User: The target is the mRNA interferase YafQ.

Target sequence: MLKIRYSSAFKKDLKPFQHDKSAISVINTVLKLLVTGKPLPREYKEHSLKGNYIGYLECHGKPDLLLIYKRTEQEVFLYRVGSHAKLFKL

Starting binder: NSKVKSLKFFLKSILSISKIQGYLSKEEIDEAADALVRFFIKNKLTSDQKVDVAFDYLEYLRERHERLQ

Here is the predicted structure of the unmutated complex.
């Protein structure tokens, strides 16, 4: 199992979700899959990001709930979580 | 009540990281979540403070685990 690290931004991003059982359950499910080091199931739509997020991956936990992270051979680094609008500030 | 159950669910979900990492058993997570709920209610913590305390506890567990290695 890969080690989990998380950014200060990830912790702040979680705060609005603490009453949202569906979001929290999905986030936890994705984390359990990520620490295996295996590819996510196709429904999560994992893909590489560009621009300011170069080097990061994104997946969709459910519609409009995105996780942004890095995976190495040693760890999963959780960077951000939230809606597309919040994370990309359009 | 339902707010307490929702808070315990959130805390157990955060603490499940410690089970995945091998720091706590399922039983220890349930006990820690109960203790954190009592602490949050007694001290009337805000939503932001609850998240911060939960992650501080995870960091404490990681540090303890590394010292015992």
């Amino acid at each position: 199992m890969l080690k989990i690290r998380y950014s200060s931004a990830f912790k702040k991003d979680l705060k609005p979700f603490q009453h949202d059982k569906s979001a929290i359950s999905v986030i936890n499910t994705v984390l359990k899959l990520l620490v295996t080091g295996k590819p996510l199931p196709r429904e999560y739509k994992e893909h590489s990001l560009k621009g300011n997020y170069i080097g990061y991956l994104e997946c969709h936990g459910k519609p409009d709930l995105l996780l942004i992270y890095k995976r190495t051979e040693q760890e999963v680094f959780l960077y951000r979580v939230g809606s597309h609008a919040k994370l990309f500030k359009l | 009540n339902s707010k307490v159950k929702s808070l315990k669910f959130f805390l157990k979900s955060i603490l499940s990281i410690s089970k995945i990492q091998g720091y706590l058993s399922k039983e220890e997570i349930d006990e820690a979540a109960d203790a954190l709920v009592r602490f949050f209610i007694k001290n009337k913590l805000t939503s932001d403070q609850k998240v911060d305390v939960a992650f501080d506890y995870l960091e404490y567990l990681r540090e303890r685990h590394e010292r015992l290695q």

All structures and binding changes discussed here are computed predictions, not experimental observations.

What happens when the first step makes the swaps F10K and K50A in the binder?

Advisor: The pair comes out behind in the prediction, so the starting design remains the template, the best design so far. In that design, F10 on helix 1 rests against target Q18 and I24, while K50 on helix 3 only grazes Q18. The variant cannot be placed reliably on the target. Losing the aromatic packing is a plausible cost, but this step cannot separate the two swaps.

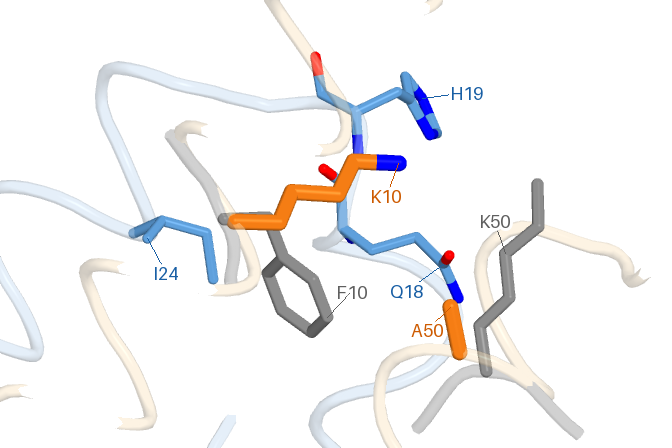
F10K and K50A are laid onto the earlier design's pose near target Q18, H19 and I24, with old side chains gray, new ones orange and target residues blue. Here and below, any dashes link polar atoms that lie close in one sampled model; the description keeps to bonds found in a majority of the models.

User: What does I20M do?

Advisor: The modelled interaction gets stronger, and M20 joins the template. On helix 1, isoleucine lies against target K32 and V35, whereas methionine keeps K32 and reaches I4 and L31 in place of V35. Its longer, flexible side chain probably settles more easily into this largely hydrophobic patch.

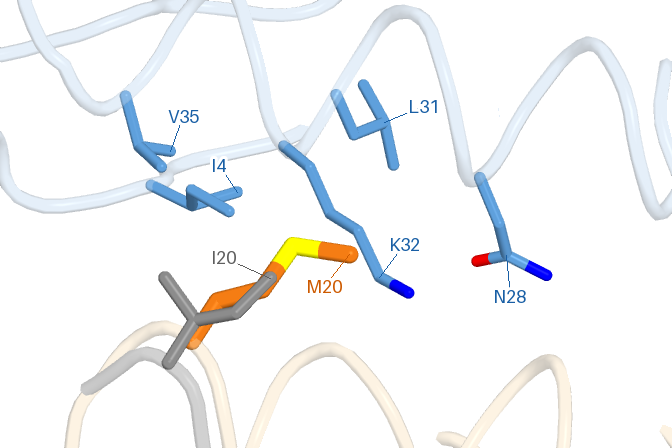
I20M is shown with target I4, N28, L31, K32 and V35.

User: How about S13N together with S47D?

Advisor: This design is more likely to bind, by the model, and both swaps carry forward. On helix 1, S13 hardly reaches target I24 and N28, while N13 sits against both and hydrogen-bonds to N28. On helix 3, D47 keeps a backbone hydrogen bond to target Q18, fits more closely against it than serine does, and adds a hydrogen bond to H19. Slightly longer polar side chains seem to close these gaps, though either swap could account for the gain.

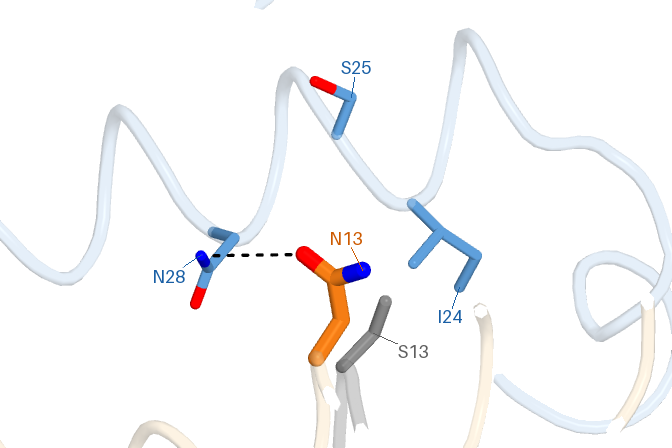
S13N is shown with target I24, S25 and N28.

User: And L61V?

Advisor: The prediction is essentially unchanged, and the template keeps L61. Neither leucine nor valine makes a lasting target contact from this helix 3 position, which may be why the size difference hardly registers.

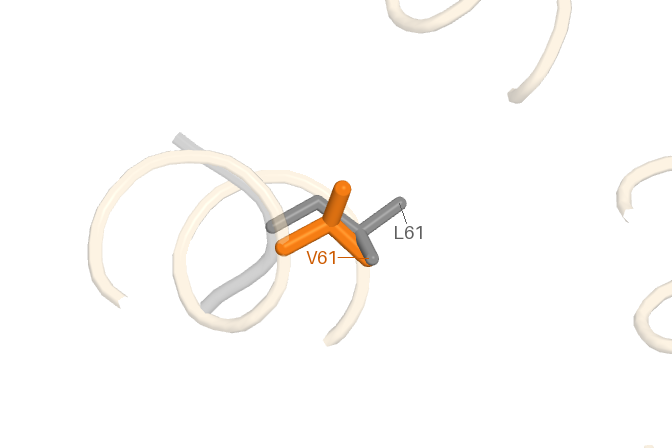
L61V is shown with no target residue near enough to draw.

User: What comes of I17M?

Advisor: It is computed to be unfavorable, so I17 stays. From helix 1, isoleucine nestles against target I4 and L31. Methionine keeps both and extends to Y6, while binder M20 picks up target V35. The added contacts do not explain the loss. Possibly the more rigid, branched isoleucine already fits well, and methionine pays more to be held still.

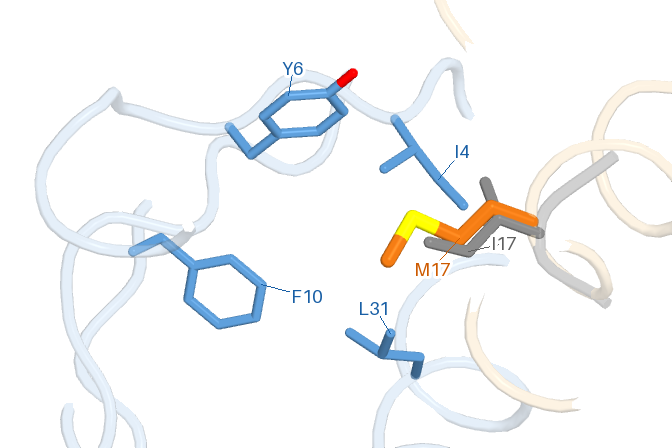
I17M is shown with target I4, Y6, F10 and L31.

User: How does K50Q fare?

Advisor: The modelled interface improves, and the template takes Q50. Where lysine only brushes target Q18, glutamine forms a hydrogen bond with it, although binder D47 loses its backbone hydrogen bond to the same residue. An amide can both donate and accept hydrogen bonds, which may make it a better partner for the target's glutamine.

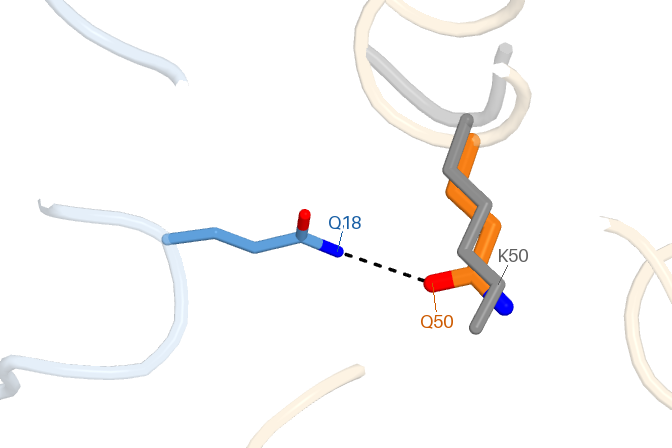
K50Q is shown with target Q18.

User: What about E59D?

Advisor: It comes out ahead in the prediction and enters the template. E59 on helix 3 makes only glancing contact with target Y6, but D59 hydrogen-bonds to Y6 and forms a salt bridge with K11. The charge is the same, so the gain probably comes from geometry, with the shorter side chain holding its carboxylate where both partners can reach it.

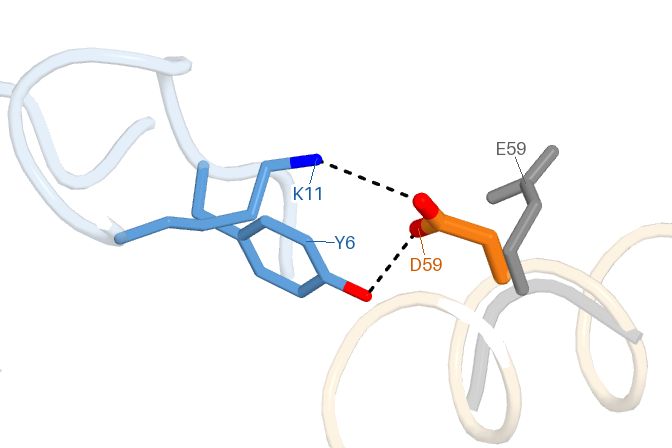
E59D is shown with target Y6 and K11.

User: What is the effect of F55L?

Advisor: The modelled interaction gets much weaker, and F55 is retained. Its ring projects from helix 3 onto target Y6, K11 and L14. Leucine keeps K11 and L14 but loses Y6, suggesting that the broad aromatic face is needed to span this surface. Binder R62 also ceases to sit near the like-charged target R5, but any relief there evidently fails to compensate.

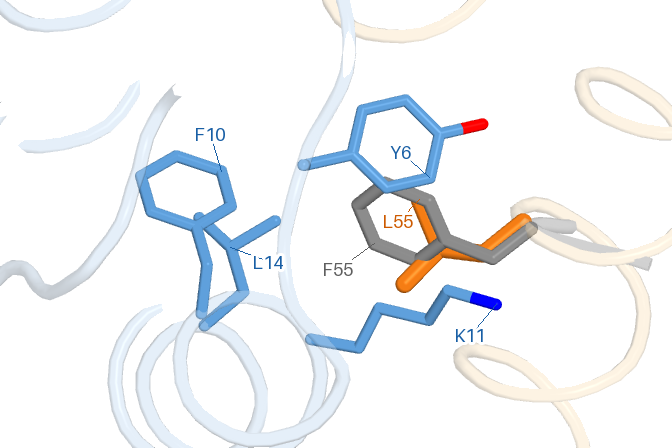
F55L is shown with target Y6, F10, K11 and L14.

User: And V4I in the binder?

Advisor: It comes out about level in the prediction, so the template keeps V4. Neither side chain at this helix 1 position engages the target steadily. Elsewhere, binder L58 and D59 settle against target Y6, with no clear computed benefit.

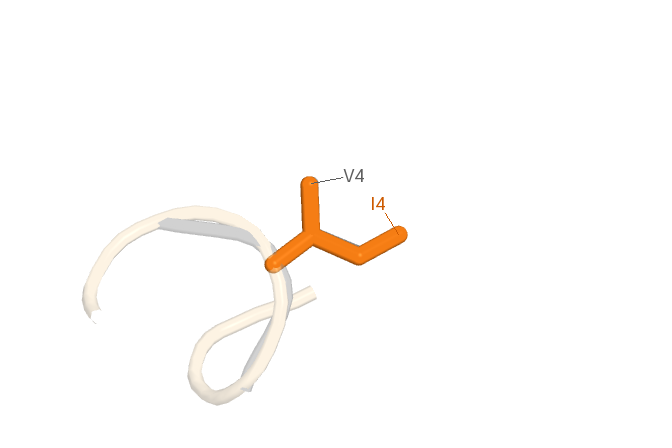
V4I is shown with no target residue within drawing range.

User: What does F55I do?

Advisor: The design is far less likely to bind, by the model, and the swap is dropped. Of the phenylalanine's target partners, isoleucine holds only K11, giving up Y6 and L14. Together with the leucine result, this suggests that hydrophobicity alone is insufficient here, and that the ring's size and flat shape matter.

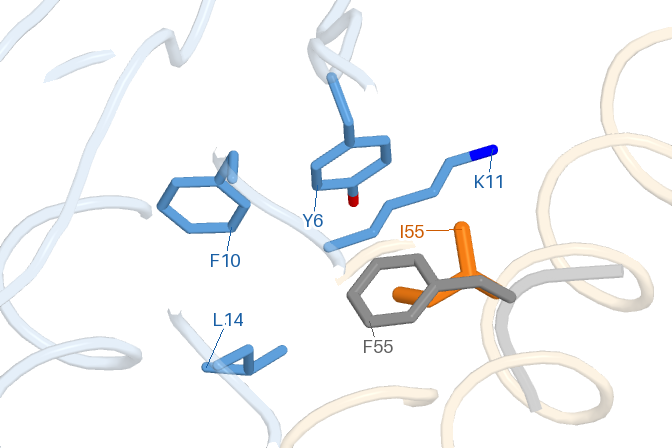
F55I is shown with target Y6, F10, K11 and L14.

User: How does the binder respond to F10L?

Advisor: The modelled interface deteriorates sharply, so F10 stays. Leucine touches target Q18 and I24 just as phenylalanine does, so the contact partners do not explain the drop. The ring may cover them more fully, or help support the binder's own helices.

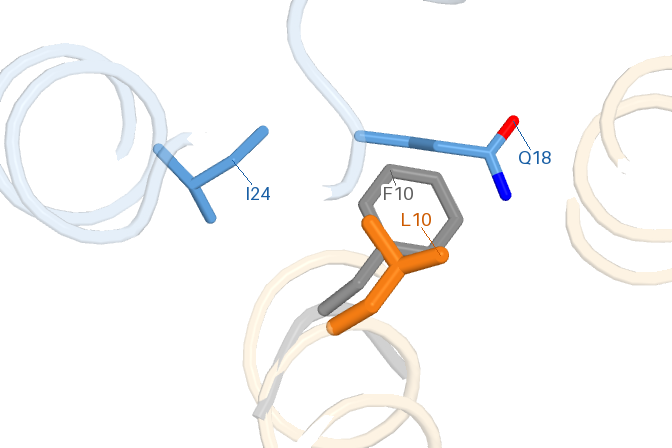
F10L is shown with target Q18 and I24.

User: What happens with D59P?

Advisor: It is computed to be strongly unfavorable, and the template keeps D59. Proline loses the hydrogen bond to target Y6 and the salt bridge with K11, leaving only a faint touch on Y6. It also lacks a backbone NH and may distort helix 3. Binder F55 gains a backbone hydrogen bond to target Y6, binder L58 leans on that tyrosine, and binder R62 no longer crowds target R5, but these changes do not rescue the prediction.

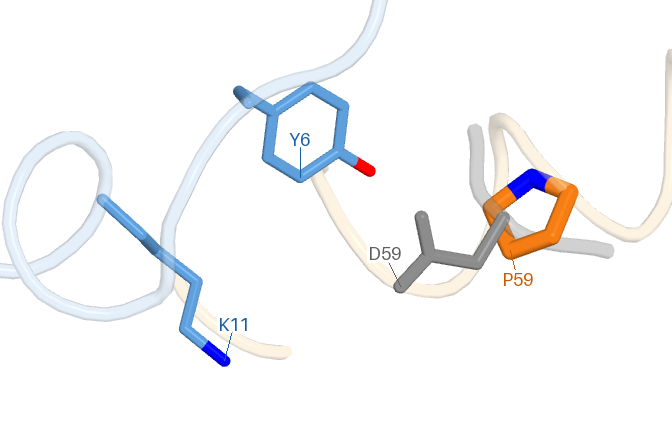
D59P is shown with target Y6 and K11.

User: What about a step combining I17M and A54G?

Advisor: The pair falls far behind in the prediction, and neither swap is kept. M17 again adds target Y6 to I4 and L31, while position 54 on helix 3 has no stable target contact before or after. Binder M20 gains contact with target I4, and binder L58 and D59 with target Y6, so the contacts leave the loss unexplained. Glycine may loosen the helix and compound the cost of M17, but A54G is not tested alone.

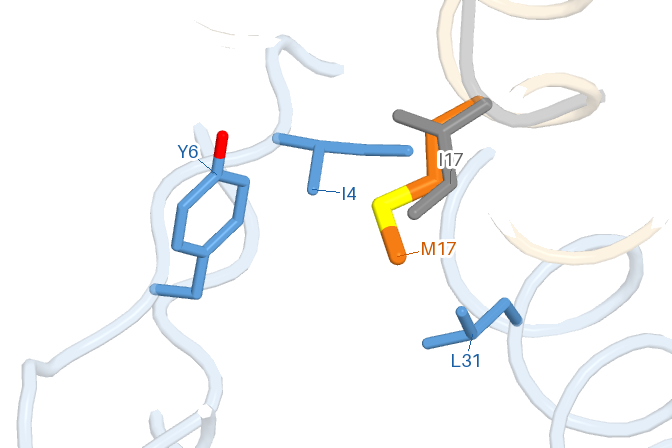
I17M is shown with target I4, Y6 and L31.

User: How does R62V turn out?

Advisor: The modelled interaction gets weaker, so R62 remains. This helix 3 arginine sits close to target R5, another positive charge. Valine removes that pairing and makes no steady contact of its own. Meanwhile, binder E66 gains salt bridges with target K3 and R5, and binder L58 meets target Y6. These changes look helpful and do not account for the result. Valine's poorer fit to a helical backbone is one possible cause.

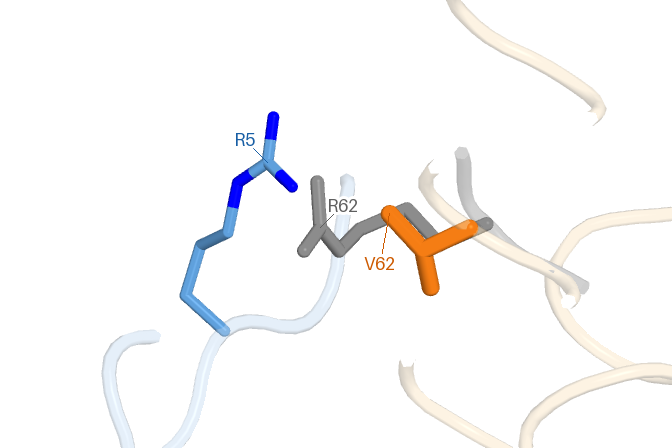
R62V is shown with target R5.

User: And K3Q in the binder?

Advisor: By the model, binding is about as likely as before, and the template is unchanged. Binder K3 on helix 1 only skims target H19, and glutamine has no persistent contact, so there seems little to lose. New contacts appear between binder D59 and target Y6 and, as a salt bridge, between binder E66 and target R5, without a net predicted gain.

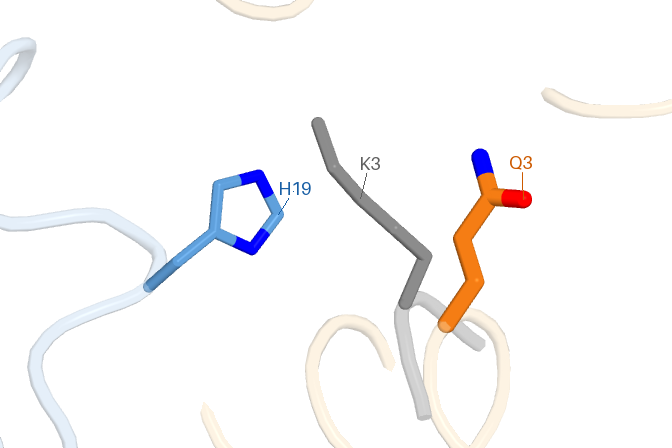
K3Q is shown with target H19.

User: What comes of D47L?

Advisor: The modelled interface deteriorates greatly, and D47 is kept. Aspartate lies against target Q18 and hydrogen-bonds to H19. Leucine touches K15 and Q18, but its side chain cannot make that bond, and binder V51 also loses contact with target Q18. This polar patch appears to need a hydrogen-bonding partner more than hydrophobic bulk.

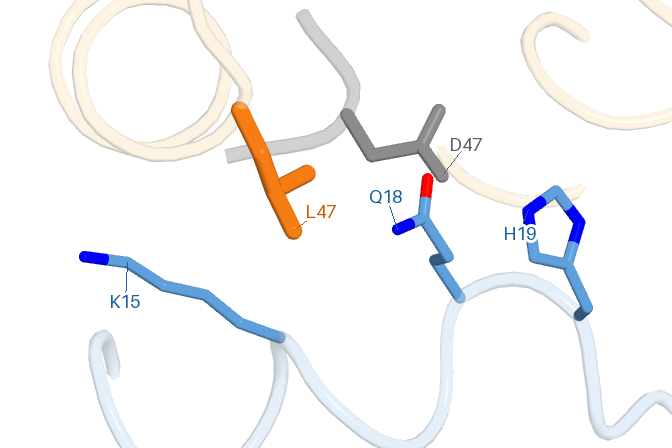
D47L is shown with target K15, Q18 and H19.

User: What does D59V do?

Advisor: It makes the design much less likely to bind, by the model, so D59 stays. Valine scarcely reaches target Y6 and offers neither the hydrogen bond to it nor the salt bridge with K11. With glutamate, proline and valine all behind aspartate, a precisely placed carboxylate is the likeliest explanation.

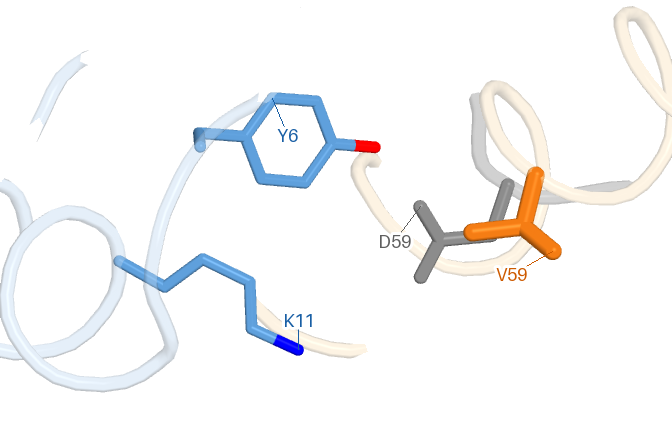
D59V is shown with target Y6 and K11.

User: How about S6N with Q21E?

Advisor: Together they are computed to be highly unfavorable, and neither enters the template. Both lie on helix 1. S6 rests on target H19 and hydrogen-bonds to it, whereas N6 touches target K21 instead. Binder Q21 lies along target K3 and I4 and hydrogen-bonds to the backbone of L2 and I4. E21 keeps only the K3 contact and the I4 bond, plausibly because a carboxylate cannot donate a hydrogen bond as an amide can.

Binder R62 gains a hydrogen bond to the target's I4 backbone, and binder L58 and D59 meet target Y6, without offsetting the predicted loss. Either swap, or both, could be responsible.

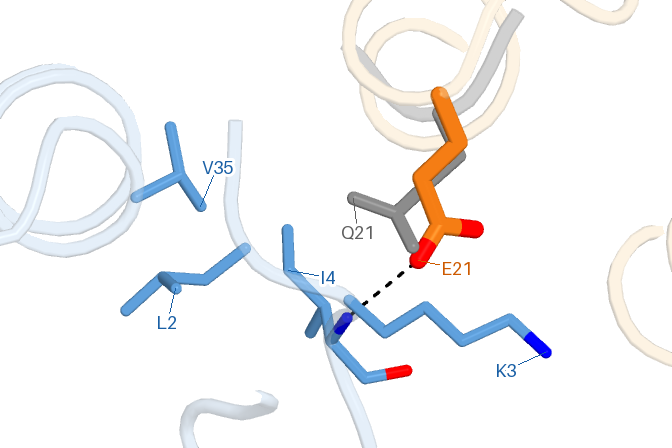
Q21E is shown with target L2, K3, I4 and V35.

User: Which design is best overall, and what does this target want from a binder?

Advisor: The best is the template carrying S13N, I20M, S47D, K50Q and E59D. It comes out far ahead of the start in the prediction, with a confidently modelled interface.

Final binder: NSKVKSLKFFLKNILSISKMQGYLSKEEIDEAADALVRFFIKNKLTDDQQVDVAFDYLDYLRERHERLQ

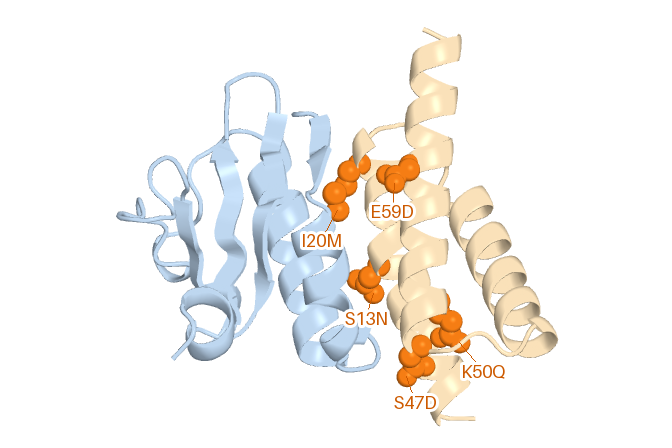
The whole final complex is shown with the target pale blue, the binder pale orange and the side chains that differ from the start as orange spheres.

The predictions favor a hydrophobic core to the interface, built from binder helices 1 and 3. It calls for aromatic rings at binder position 10, against target Q18 and I24, and at position 55, across target Y6, K11 and L14. Near target L31, the model prefers branched isoleucine at binder position 17 but flexible methionine at 20.

Around that core, the predictions favor polar side chains of suitable length, notably binder D59 for target Y6 and K11, binder D47 for target H19, and binder Q50 for target Q18. Binder S6, N13 and Q21 also supply hydrogen bonds, though their support comes only from paired swaps. Binder S16 bonds to target N28 and binder D52 pairs with target K15, but neither is varied.

By the model, the swaps to avoid are those that trade either ring for an aliphatic side chain or make D47 or D59 nonpolar. Proline and glycine in helix 3 also look risky. The swaps tried at binder positions 3, 4 and 61 change little, and neither adding contacts nor removing a like-charge pair guarantees stronger predicted binding.